# Fitting a helical minibinder to a bacterial 8-oxo-dGTP diphosphatase

This site on a bacterial 8-oxo-dGTP diphosphatase posed a problem of mixed chemistry: covering a hydrophobic patch, formed by strands and a terminal helix, while accommodating the charges around its rim. Nothing was tested at the bench, so all structures and effects on binding are computed predictions.

Target sequence: MKKPHYEVTAGIILKKEKVLIALRPKAGHFGGLWEFPGGKRKDEESLEACLAREINEELGIHISVDKPFMVVKQSYPEFHITLHAFLCTHLRGDPKPIGCEDFRWVKIGKLNSFSFPEADKKIVEALAYI

Starting minibinder, 65 residues: QESGRLTPEQRRQARSLYESARRLLEARGETDDEVILERTLRVVREFFGPENAGEARRLFLRAAQ

The binder's first helix lay across the target's Phe69, Leu87 and Leu14. Its second met the target's Ala126 and Tyr129, and both reached the target's last residue, Ile130. Each step mutated the baseline, meaning the best design so far.

## Step 1: L24M/V43T

Relative to the baseline, L24M/V43T greatly weakened the predicted association. Binder Leu24, in helix 1, had nestled against the target's Leu14, Phe69, Leu87 and Ile130, while binder Val43, in helix 2, had met Ala126 and Ile130. The variant could not be placed reliably. Methionine is more flexible and threonine brings a hydroxyl into a greasy contact, so either could have been responsible.

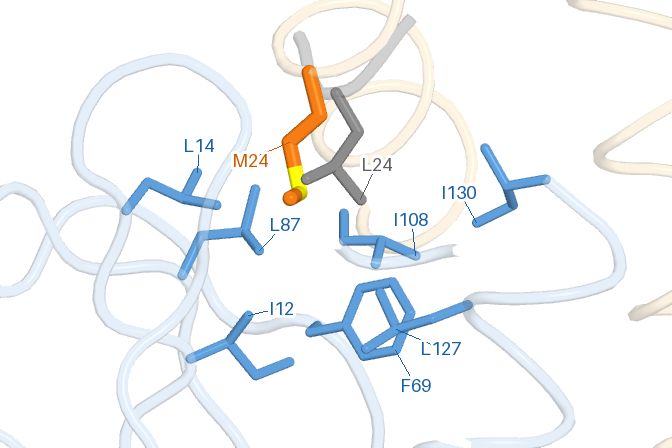
L24M overlaid on the earlier pose near target Leu14, Phe69, Leu87 and Ile130, with the old side chain gray, the new one orange and target residues blue. Throughout, dashed lines are the polar contacts of just the one model drawn; a bond that most other predictions lack is treated as absent in the text.

## Step 2: A27L/D33P

After A27L/D33P, the predicted affinity was higher. Binder Ala27, in helix 1, had grazed the target's Lys16, and the leucine brushed its Leu14 instead. Position 33 made no lasting target contact as either residue. Leucine may have extended the hydrophobic face, or proline may have steadied the start of helix 2, but neither was tested alone. Both entered the baseline.

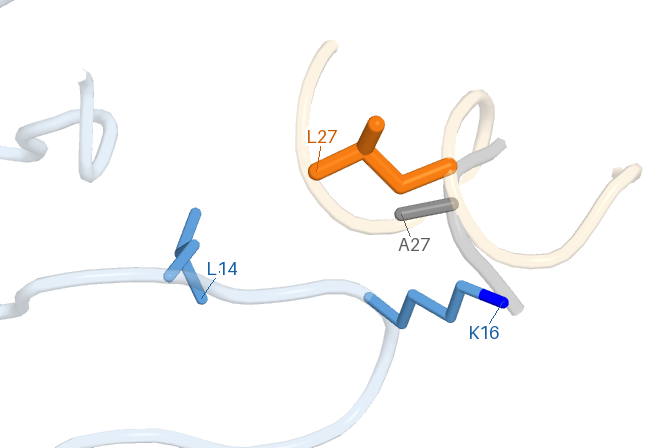
A27L beside target Leu14 and Lys16.

## Step 3: A53L

A53L was predicted to make the binder more potent and was carried forward. Neither side chain at this helix 3 position engaged the target, and binder Val43 lost a contact with target Tyr129. The contacts did not explain the gain, though better packing within the binder was one possibility.

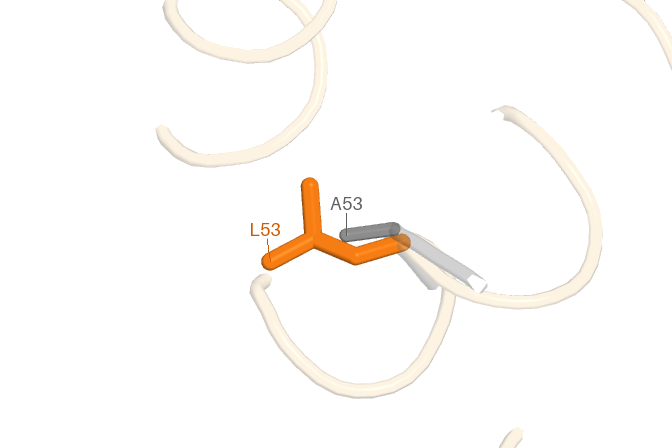
A53L, with no target residue close enough to draw.

## Step 4: R42Y

R42Y sharply weakened the modelled association. Like the arginine before it, the tyrosine in binder helix 2 rested against target Tyr129. Elsewhere, binder Val43 traded target Ile130 for Tyr129, and binder Arg23 lost its packing against target Lys67. The rigid ring may have shifted how the helices sat, so the mutation was dropped.

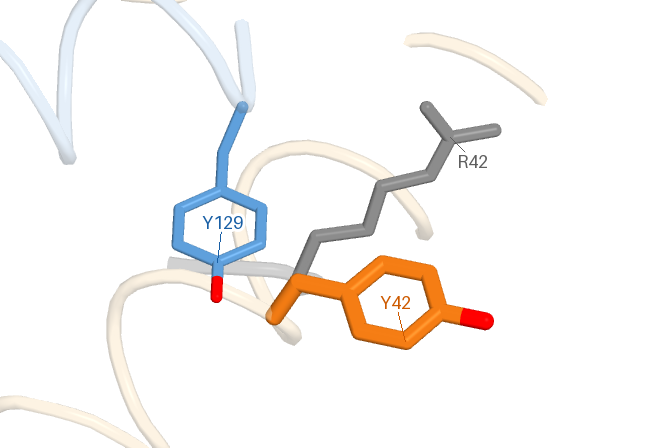
R42Y beside target Tyr129.

## Step 5: R23L/V43F

After R23L/V43F, the expected affinity was far lower, and no credible binding arrangement emerged. Binder Arg23, in helix 1, had formed a salt bridge with the target's Asp66, hydrogen-bonded to Thr89 and leaned on Lys67 and Leu87. Leucine could not supply those polar bonds, and phenylalanine may have overfilled the space binder Val43 occupied against target Ala126 and Ile130. The two effects could not be separated.

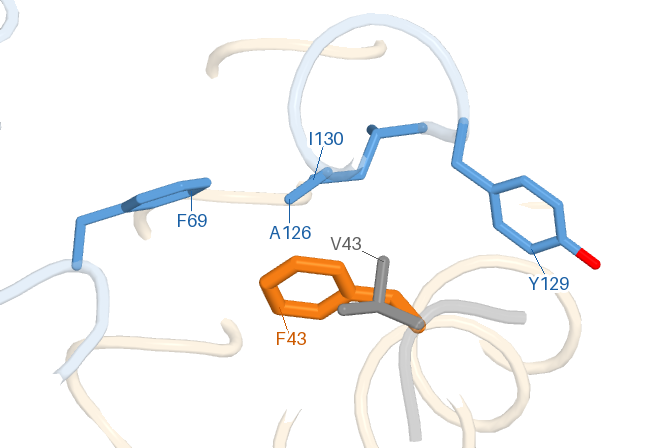
V43F among target Phe69, Ala126, Tyr129 and Ile130.

## Step 6: A21L/R28F

A21L/R28F left the binder far less potent in the prediction, with its placement uncertain. Both helix 1 residues had held target Ile130, binder Ala21 by packing and binder Arg28 by a hydrogen bond to its backbone. Leucine may have crowded that spot, and a phenylalanine side chain cannot donate such a bond. Either could have loosened the grip on the target's terminus.

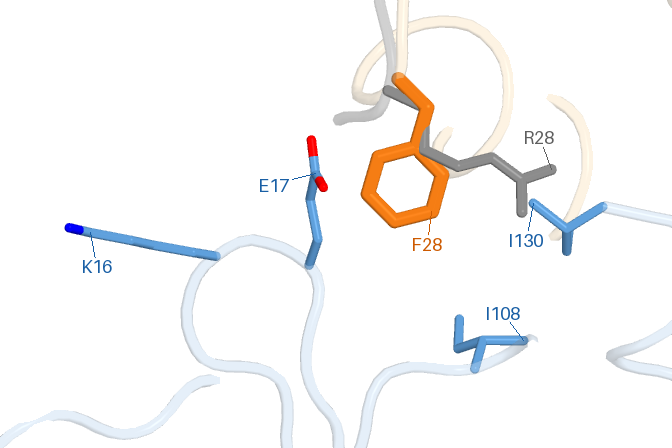
R28F near target Lys16, Glu17, Ile108 and Ile130.

## Step 7: E9D

Relative to the baseline, E9D did not appreciably alter the predicted association. Neither acid made a persistent target contact from this early position in binder helix 1. Shortening the side chain while keeping its charge apparently mattered little, and the baseline retained Glu9.

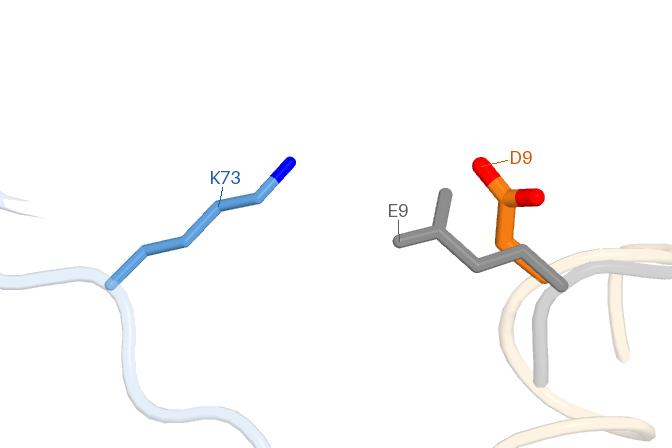
E9D with target Lys73.

## Step 8: Q13F

After Q13F, the computed affinity was much lower. Binder Gln13, in helix 1, had only skimmed target Val71, yet the variant had no dependable position on the target. So light a contact did not account for the loss, although an aromatic ring may have suited this edge poorly.

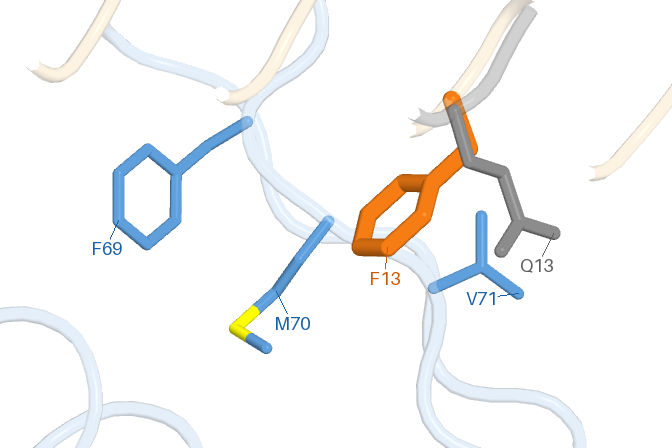
Q13F near target Phe69, Met70 and Val71.

## Step 9: L24V

L24V was predicted to make the binder much less potent. Binder Leu24 had spanned the target's Leu14, Leu87 and Ile130, whereas the shorter valine reached only Leu87. Binder Arg28 also lost its hydrogen bond to the Ile130 backbone, and binder Arg23 its packing on target Lys67. Hydrophobicity alone was apparently insufficient, and leucine's reach and shape seemed to support the neighboring contacts.

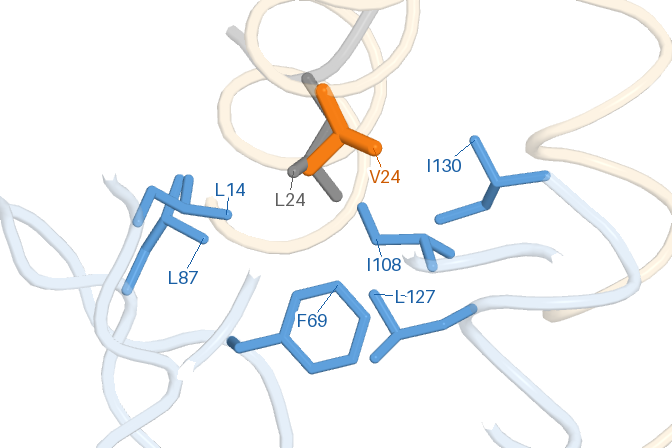
L24V among target Leu14, Phe69, Leu87 and Ile130.

## Step 10: Q13V

Q13V severely weakened the predicted association. Binder Gln13 had made just a glancing contact with target Val71, and the variant could not be docked convincingly. Since small valine fared as poorly as large phenylalanine, bulk alone was an unlikely cause. The position may have preferred a polar, flexible side chain, though the contacts did not show why.

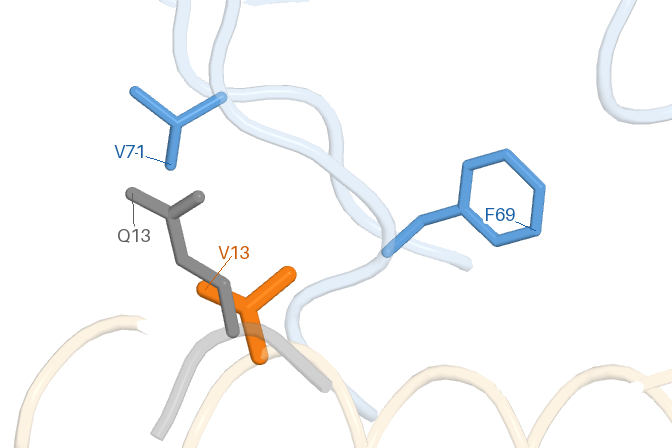
Q13V near target Phe69 and Val71.

## Step 11: S20I/L25N

After S20I/L25N, the modelled affinity was far lower, and the binding mode was unresolved. In helix 1, binder Ser20 had hydrogen-bonded to the backbone of target Pro68 while fitting against Phe69 and Leu87, and binder Leu25 had covered target Ile130. Isoleucine replaced the hydroxyl with bulk, while asparagine made a hydrophobic contact polar. Both were plausible causes.

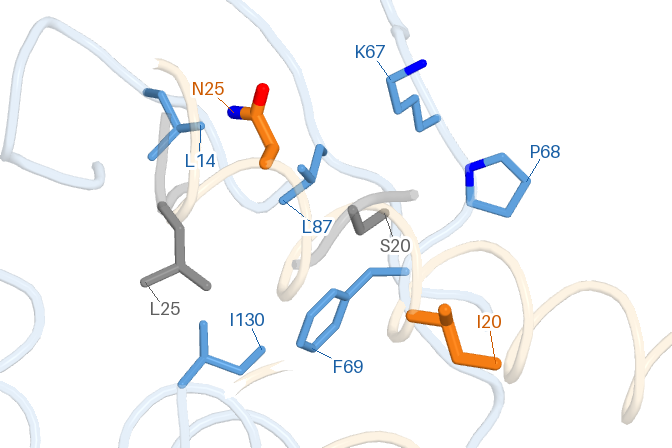
S20I/L25N overlaid on the earlier pose near target Pro68, Phe69, Leu87 and Ile130.

## Step 12: L24W/E46Y

L24W/E46Y greatly reduced the binder's expected potency and yielded no trustworthy complex. Tryptophan may have been too large for the space binder Leu24 filled between target Leu14, Leu87 and Ile130. In helix 2, binder Glu46 had packed against and hydrogen-bonded to target Tyr129, close to the like charge of target Glu125. Tyrosine removed that charge, but any benefit or harm was obscured by the pairing.

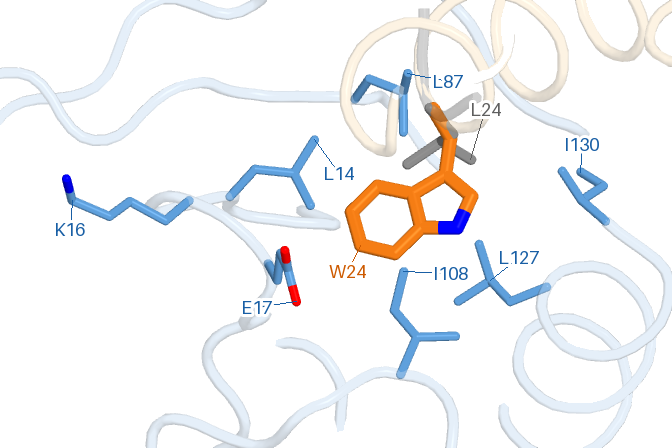
L24W overlaid on the earlier pose near target Leu14, Leu87, Leu127 and Ile130.

## Step 13: R23Q

Relative to the baseline, R23Q left the predicted association about the same. Binder Gln23 gave up arginine's salt bridge with target Asp66 and hydrogen bond to Thr89, but kept the packing on Lys67 and Leu87 and hydrogen-bonded to Lys67. The salt bridge therefore seemed dispensable when another long polar residue stood in. Arg23 stayed in the baseline.

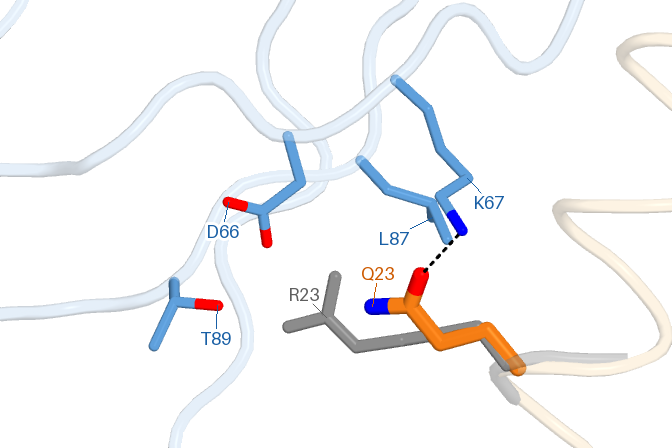
R23Q among target Asp66, Lys67, Leu87 and Thr89.

## Step 14: S20F

After S20F, the predicted affinity was much lower, with no well-defined placement. Binder Ser20 had tucked against target Phe69 and Leu87 and bonded to the Pro68 backbone. Here the position was changed alone, and the result suggested a need for small size, a hydroxyl or both. That reading also fit the isoleucine in step 11.

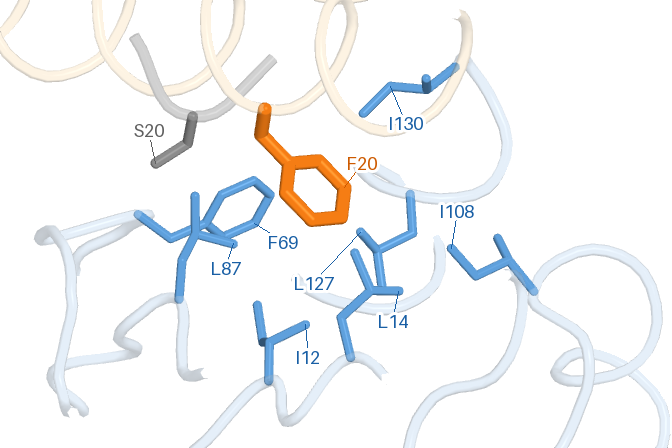
S20F among target Leu14, Phe69, Leu87 and Ile130.

## Step 15: L37I

L37I made the binder more potent in the prediction and joined the baseline. Neither isomer at this helix 2 position held a steady target contact, and binder Arg39 lost its packing against target Ile130. The interface offered no explanation, although the altered branching may have adjusted the binder's own fold.

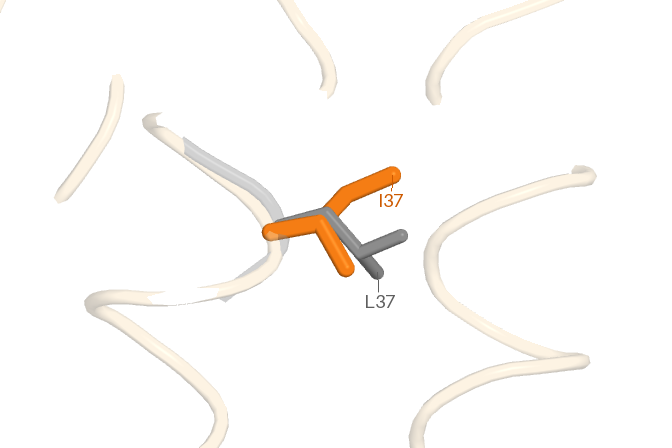
L37I, with no target residue close enough to draw.

## Step 16: E46R/A63L

Relative to the baseline, E46R/A63L strengthened the predicted association. Binder Glu46 had sat unfavorably near target Glu125. Arginine packed against that glutamate and formed a salt bridge with it, and it still rested on target Tyr129, though the hydrogen bond there was gone. Position 63, in binder helix 3, stayed clear of the target. Charge reversal was an appealing explanation, but it was never isolated from A63L. Both were kept.

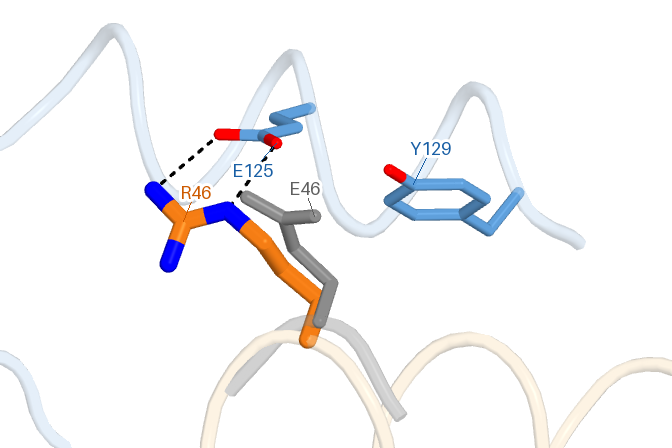
E46R beside target Glu125 and Tyr129.

## The final design

The best design carried A27L/D33P/L37I/E46R/A53L/A63L. It was predicted to bind far better than the starting design, with a confidently modelled interface.

Final sequence: QESGRLTPEQRRQARSLYESARRLLELRGETDPEVIIERTLRVVRRFFGPENLGEARRLFLRLAQ

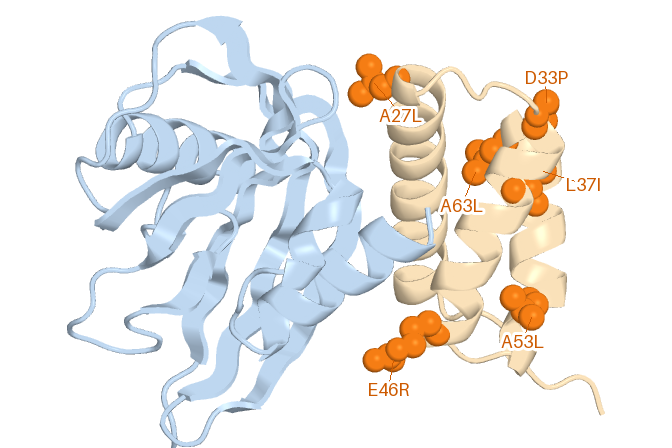
The final complex, with the target pale blue, the binder pale orange and side chains that differ from the start shown as orange spheres.

## What this target wants from a binder

The predictions favored a closely fitted center on binder helix 1: a small, hydrogen-bonding Ser20 at the target's Pro68 backbone, Leu17 on target Phe69, and Leu24 bridging target Leu14, Leu87 and Ile130. Target Ile130 was further enclosed by binder Ala21, Leu25 and Val43, with Arg28 and Arg39 bonding to its backbone. Binder Phe47 covered target Met70, Lys122, Glu125 and Ala126. Support for these surrounding residues came from contacts or paired mutations only.

At the rim, the predictions favored long polar side chains on the binder: glutamine at 13, arginine or glutamine at 23, arginine at 42 and, more tentatively, arginine at 46 opposite target Glu125. They disfavored bulk at 20, a shortened side chain at 24, hydrophobic replacements at 13 and tyrosine at 42. Binder positions away from the interface also mattered, since isoleucine at 37 and leucine at 53 each improved predicted binding without a steady target contact.